# Designing an antibody Fv against Antitoxin

Target, Antitoxin: MEFVMSRIHLDQDIQPLSEFRAGVASFIKQINETRRPLVITQRGKGVAVVLDVAEYEAMQEKIELLEEMRTAEAQLAAGLGISNEDARSQVLGRIIK

Starting heavy and light chains, each numbered sequentially: VH: EVQLQQSGPVLVKPGASVKISCKASGYDFTDDNMHWVRQSNGKSLEWIGRINPEYGGTSYKHNFKDKASLTVDKSSSTAYMELHSLTSEDSAVYYCARKALDYWGQGTTLTVSS VL: QAVVTQESALTTSPGETVTLTCRSSTGEPAEDLDFNWVQEKPDHLFTGLIAGTTERFPGVPARFSGSLIGDKAALTITGAQTEDEAIYFCALVIGGDYVFGGGTKLTVL

Folding the sequences together gives this model.
Amino acid sequence: MEFVMSRIHLDQDIQPLSEFRAGVASFIKQINETRRPLVITQRGKGVAVVLDVAEYEAMQEKIELLEEMRTAEAQLAAGLGISNEDARSQVLGRIIK
Amino acid sequence: EVQLQQSGPVLVKPGASVKISCKASGYDFTDDNMHWVRQSNGKSLEWIGRINPEYGGTSYKHNFKDKASLTVDKSSSTAYMELHSLTSEDSAVYYCARKALDYWGQGTTLTVSS
Amino acid sequence: QAVVTQESALTTSPGETVTLTCRSSTGEPAEDLDFNWVQEKPDHLFTGLIAGTTERFPGVPARFSGSLIGDKAALTITGAQTEDEAIYFCALVIGGDYVFGGGTKLTVL
Repeated sequence: MEFVMSRIHLDQDIQPLSEFRAGVASFIKQINETRRPLVITQRGKGVAVVLDVAEYEAMQEKIELLEEMRTAEAQLAAGLGISNEDARSQVLGRIIK
Repeated sequence: EVQLQQSGPVLVKPGASVKISCKASGYDFTDDNMHWVRQSNGKSLEWIGRINPEYGGTSYKHNFKDKASLTVDKSSSTAYMELHSLTSEDSAVYYCARKALDYWGQGTTLTVSS
Repeated sequence: QAVVTQESALTTSPGETVTLTCRSSTGEPAEDLDFNWVQEKPDHLFTGLIAGTTERFPGVPARFSGSLIGDKAALTITGAQTEDEAIYFCALVIGGDYVFGGGTKLTVL
């Protein structure tokens, strides 16, 4: 299984707060159109990340699925006396089908 | 007090390259973008590009992509714009401006004459 | 490709309220765009006034305000002063990039 995430582009996706404030509308459009995160900096330091709402929701759904898989692996391992690696393989086999 | 001090006026022949400097003081140079703008014939302004001094990211207006190169020297708090393959149509006053264009340099007059 | 259009010149008197306007050719509603305002005084003295359509930079006199009027961005000077005689440029902001208008020469008589 391969996770593919949009990478930030240094030329466009790292912006000081002052620049973000001046161009909020267009930066929001950029985030929604490209689906890439925008990093906001203050005093040269990253202080916030702005995400497209659908990308945020998709990340949360993936996290919830992975947490459910980890719980199922642990329960299977406890009931069958098998390793967590073996339980993970069995859980993934049932979900991926 | 924020100040942007630019290098002095330049007279060159067509085909030359020049490098204009913009020394910043009164704020932390790496906190904000530096923009470059030119004014031709004392009238219209054209945005040339910007650079993020901390992370090195640049953006250029399409027609300046092969004309201008933006760099910085963090240790001296100085931004640079190099202009290539100059023609008489590049004669203008060139400005640096920080942030969202709140403070501007005094301008550098470039004259390209044969 | 965007074109930003401003009045070429306006005349006002000290104490009067004057409004300069700025329109983009993008076809998008002005409320979905961001505009900057910059002042040029004699001898190439440039100063930022407004960013994000409405936000004054620190130190800019309160008589300057940015707003939207219909499909345009507007710079309003409430109680114009003789030192406000200048050229005023509007800029459309696109992802940290700028497109300037032609500038409005304001004369205060």

All structures here are computer models, and every binding outcome is a prediction drawn from them, not a measurement.

## Heavy-chain loops and light CDR3

Q: What do heavy T58→I and K99→R do together?

A: Predicted binding is essentially unchanged, so the starting design remains the baseline. The backbone of heavy T58 hydrogen-bonds to target D11, whereas I58 only grazes it. Heavy R99 rests against target S18 as the lysine does, but brings its positive charge near target R21.

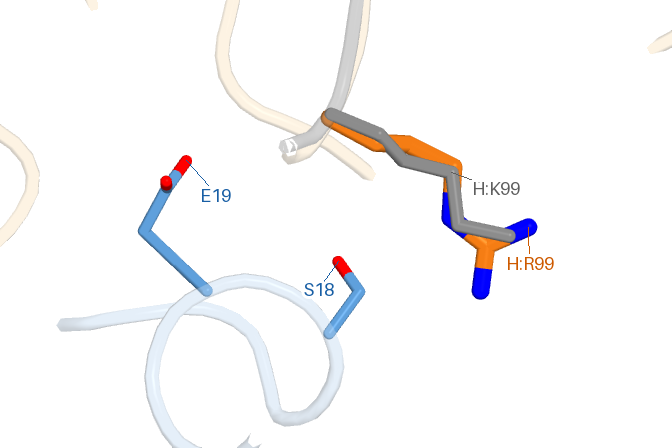
Heavy K99→R beside target S18 and E19, with old side chains gray, new ones orange and target residues blue. Only one of the repeated predictions is pictured each time, with dashes for its possible hydrogen bonds; the text counts only contacts that most of the models share.

Q: What about light I94→N?

A: This variant is predicted to bind better and becomes the baseline. Isoleucine and asparagine both just brush target S26, so the contacts do not explain the gain.

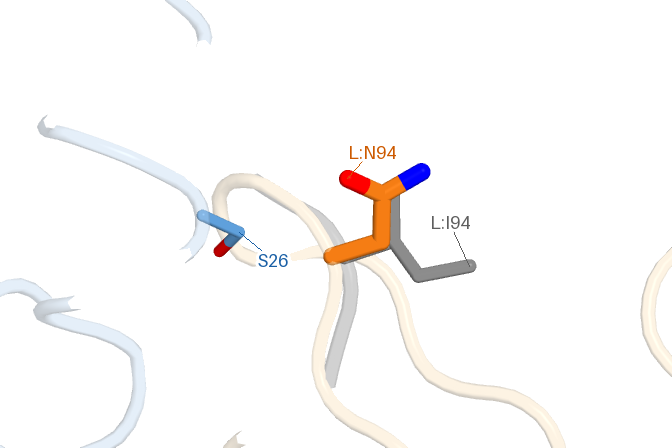
Light I94→N beside target S26.

## The light chain along the target helix

Q: How do light D34→Y and V93→T fare?

A: Predicted binding is greatly reduced, and both are dropped. In the baseline, light D34 lies against target A22, G23 and A25 and hydrogen-bonds to the backbone of V24 and A25, while light V93 covers target G23. The variant cannot be placed reliably. A tyrosine ring may be too large so close to the helix, though threonine could also contribute.

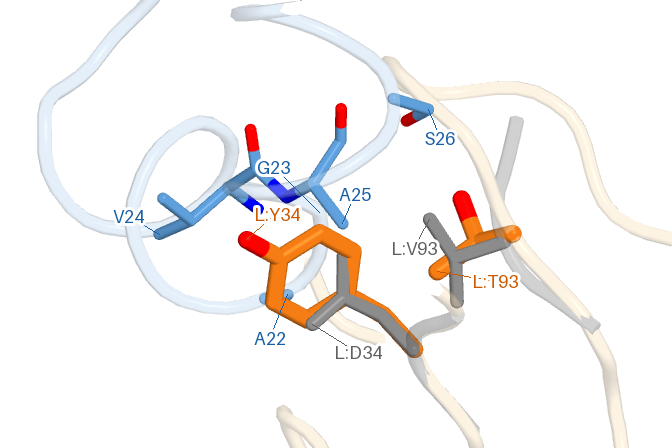
Light D34→Y and V93→T, laid onto the earlier pose, with target A22 through S26.

Q: What follows from light V93→P with Y98→I?

A: The pair is predicted to bind far worse and is discarded. Its position on the target is uncertain. Isoleucine cannot supply the hydrogen bond from light Y98 to target E19, and proline may reshape the loop over target G23; either could be responsible.

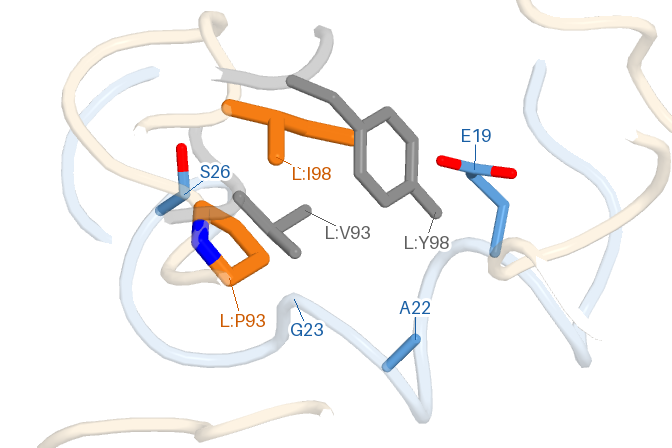
Light V93→P and Y98→I with target E19, A22, G23 and S26.

Q: And light L33→D alone?

A: Predicted binding falls sharply, so leucine stays. Light L33 has only slight contact with target A25, yet the aspartate variant finds no dependable binding position. That small contact does not account for the loss; one possibility is a disturbance of the loop carrying light D34.

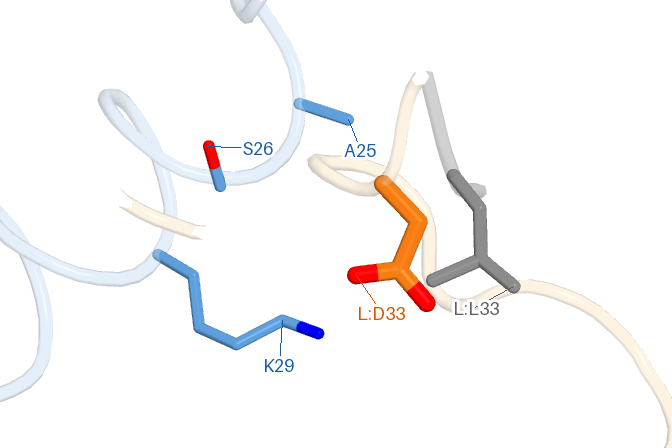
Light L33→D, laid onto the earlier pose, with target A25, S26 and K29.

## Heavy CDR2 and the neighboring loops

Q: What happens with heavy H35→W, heavy Y55→S and light G95→L?

A: Predicted binding is much reduced, and none is kept. In the baseline, heavy H35 hydrogen-bonds to target E19, and the light G95 backbone to target S26. Heavy Y55 covers target I14, T41 and G44 and bonds to the G44 backbone. Serine gives up that broad ring, while tryptophan and leucine add bulk, but with no trustworthy model of the complex their effects cannot be separated.

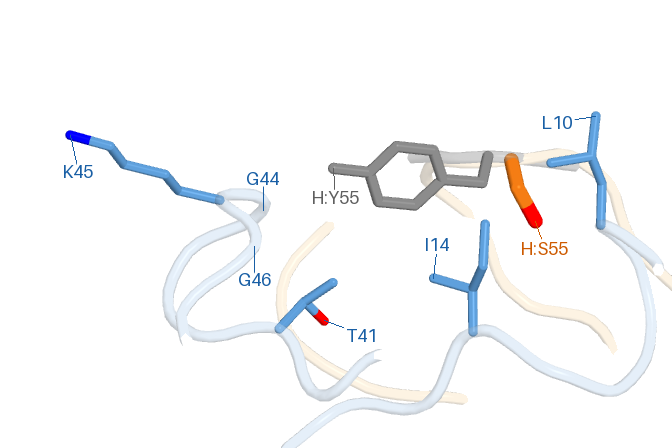
Heavy Y55→S with target L10, I14, T41 and G44 through G46.

Q: How does heavy S59→D combine with light G96→L?

A: The variant is predicted to bind worse and is set aside. Heavy S59 skims target D11, and light G96 skims target E19 and F27; neither replacement holds a lasting contact. Heavy R50 and T58 also lose their hydrogen bonds to target D11. Repulsion between the two aspartates is plausible, as is strain from replacing a flexible glycine.

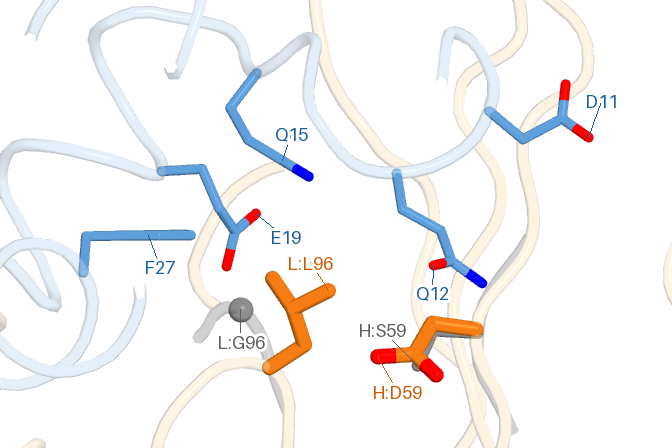
Light G96→L and heavy S59→D with target D11, Q12, Q15, E19 and F27.

## The helix face and the interface edges

Q: What comes of light D34→N and A51→M?

A: Predicted binding is improved, and both enter the baseline. Light N34 keeps the hydrogen bonds to the target V24 and A25 backbone without aspartate's charge, though it no longer packs against A25. At framework position 51, alanine scarcely reaches target A22, whereas methionine lies against both R21 and A22. Light E55 also gains a salt bridge to target R21. Fuller coverage of the helix may help, but neither change is tested alone.

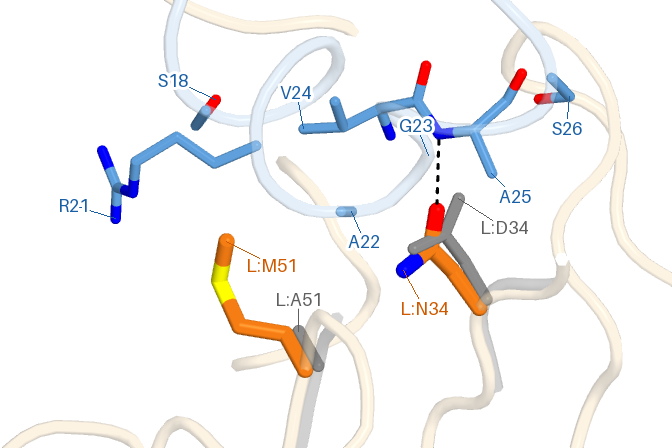
Light D34→N and A51→M with target S18 and R21 through S26.

Q: What does heavy T58→L do by itself?

A: Predicted binding stays about level, and the baseline keeps threonine. Like isoleucine earlier, leucine trades the backbone hydrogen bond to target D11 for a glancing contact, suggesting that this bond alone matters little.

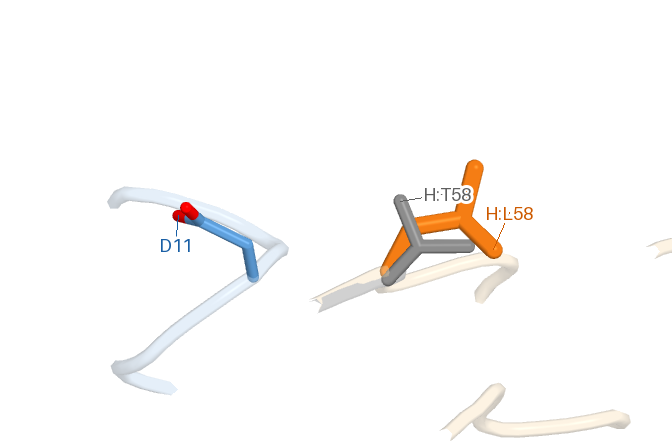
Heavy T58→L beside target D11.

Q: What about light L33→E?

A: There is no clear shift in predicted binding, and the change is not adopted. Glutamate grazes target A25 as leucine does, and the light V93 backbone gains a hydrogen bond to target S26. Negative charge alone therefore seems a poor explanation for the aspartate result here. Chain length may matter, or the neighboring light D34→N made since then.

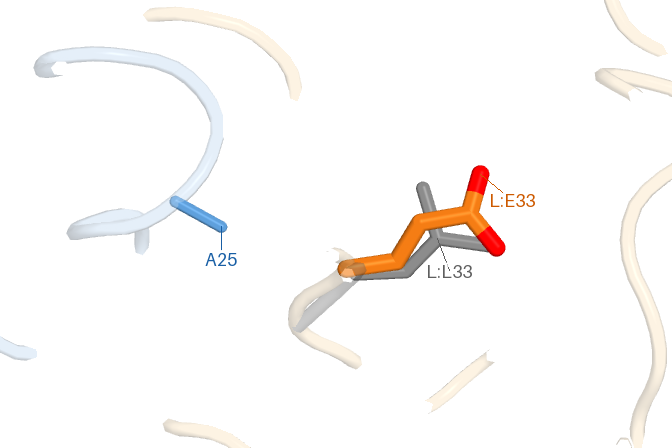
Light L33→E beside target A25.

Q: How do heavy N52→Q and light N94→R fare?

A: They are predicted to bind far worse, leaving the baseline as it is. Heavy N52 only brushes target I14 and P16, whereas Q52 packs against I14 and hydrogen-bonds to its backbone. Heavy E54 also gains contact with target G44. However, light R94 puts a positive charge near target K29, the salt-bridge partner of light E28. Repulsion may outweigh the new contacts, though glutamine could carry its own cost.

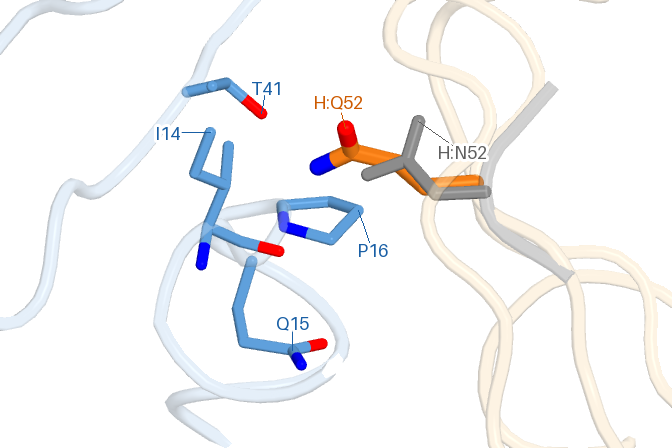
Heavy N52→Q with target I14, Q15, P16 and T41.

Q: What is the effect of light N34→E?

A: Predicted binding is reduced, so asparagine stays. Glutamate preserves both hydrogen bonds to the target backbone and extends the packing from A22 and G23 to V24 and A25. More contact is not enough: a longer, charged side chain may be costly to bury against this helix.

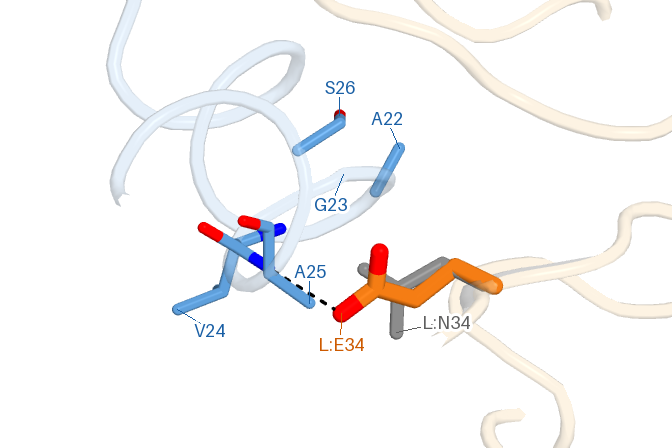
Light N34→E with target A22 through S26.

## CDR loops across both chains

Q: What do heavy T58→L, heavy D102→A and light N94→I do together?

A: The combination is predicted to bind better and becomes the baseline, returning light 94 to its starting residue. This time heavy L58 retains the backbone hydrogen bond to target D11. Heavy 102 has no persistent target contact in either form, and light 94 still just brushes target S26.

The differences lie elsewhere. Heavy D28 meets target R43, heavy D31 bonds to the R43 backbone, and heavy T30 makes a backbone-to-backbone bond with target G44. Meanwhile heavy N33 loses its bond to target E19, and heavy K99 leaves target S18. The heavy chain may be settling differently, but no single change can be credited.

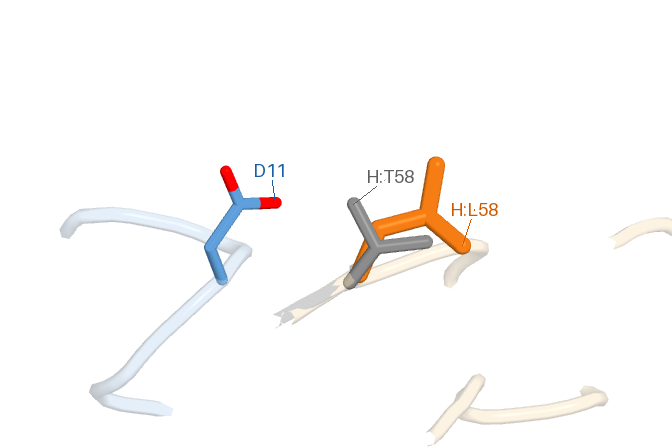
Heavy T58→L beside target D11.

Q: What results from heavy N52→Q with heavy G57→Y?

A: Predicted binding drops steeply, and neither is retained. Heavy Y57 packs against target L10 and I14, where glycine only skims L10 and D11. Heavy Q52 now merely grazes target G44. Heavy Y55 loses its contact with target I14, heavy L58 its bond to target D11, and light V93 its contact with target A22. The new ring may displace its neighbors, although N52→Q appears in both this loss and an earlier one.

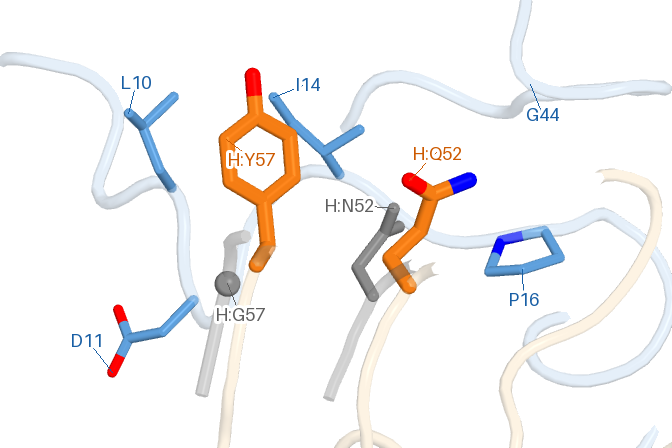
Heavy G57→Y and N52→Q with target L10, D11, I14, P16 and G44.

Q: And light D32→K, G96→S and Y98→F?

A: This variant is predicted to bind much worse and is not carried forward. No reliable complex emerges. Light D32 and G96 touch the target only faintly in the baseline, at A25 and at E19 and F27 respectively. Phenylalanine lacks the hydroxyl with which light Y98 can bond to target E19, a plausible cost, but the charge reversal and lost glycine could also matter.

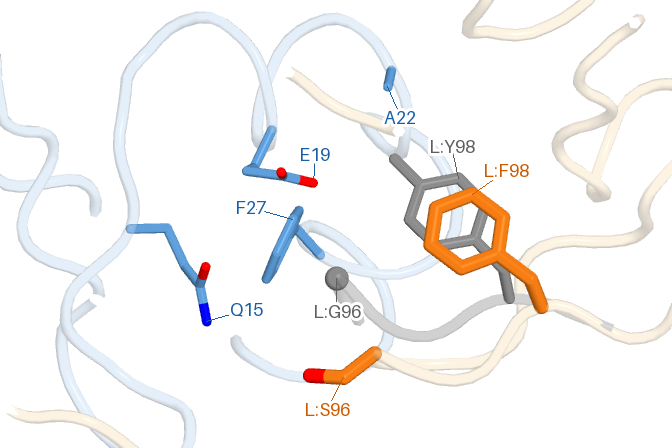
Light G96→S and Y98→F, laid onto the earlier pose, with target Q15, E19, A22 and F27.

## What this target wants from a binder

The best design carries heavy T58→L and D102→A with light D34→N and A51→M. It is predicted to bind far better than the start, with moderate confidence in its modeled interface.

Final sequences: VH: EVQLQQSGPVLVKPGASVKISCKASGYDFTDDNMHWVRQSNGKSLEWIGRINPEYGGLSYKHNFKDKASLTVDKSSSTAYMELHSLTSEDSAVYYCARKALAYWGQGTTLTVSS VL: QAVVTQESALTTSPGETVTLTCRSSTGEPAEDLNFNWVQEKPDHLFTGLIMGTTERFPGVPARFSGSLIGDKAALTITGAQTEDEAIYFCALVIGGDYVFGGGTKLTVL

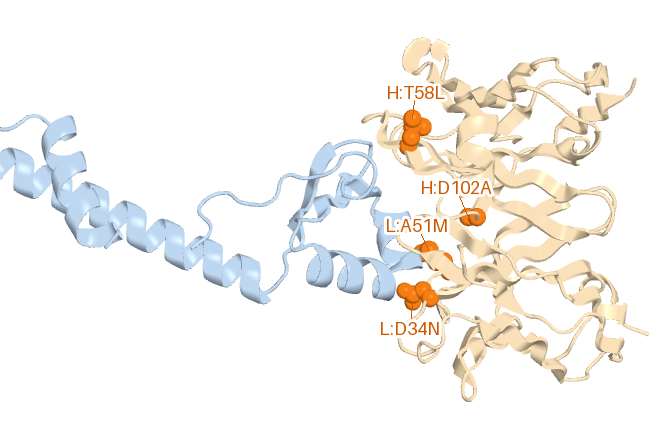
The final complex, with the target pale blue, the binder pale orange and side chains that differ from the start as orange spheres.

Along the target helix, the predictions favor a compact amide at light 34 for the V24 and A25 backbone, paired with methionine at light 51 over R21 and A22. Light V93 covers target A22 and G23, and the light G95 backbone meets target S26. Acidic light E55 and E28 complement target R21 and K29, while heavy H35 and light Y98 offer hydrogen bonds to target E19.

On the target's strands and loops, the favored design keeps an aromatic heavy Y55 over I14, T41 and G44, heavy D28, T30 and D31 along R43 and G44, and heavy R50 at D11. Heavy 58 tolerates threonine, isoleucine or leucine.

The predictions argue against glutamate at light 34 and, in the setting tested, aspartate at light 33. Less certainly, because these changes come in groups, they disfavor tyrosine at light 34, arginine at light 94, glutamine at heavy 52, replacing light Y98, and enlarging the glycines at heavy 57 and light 95 and 96.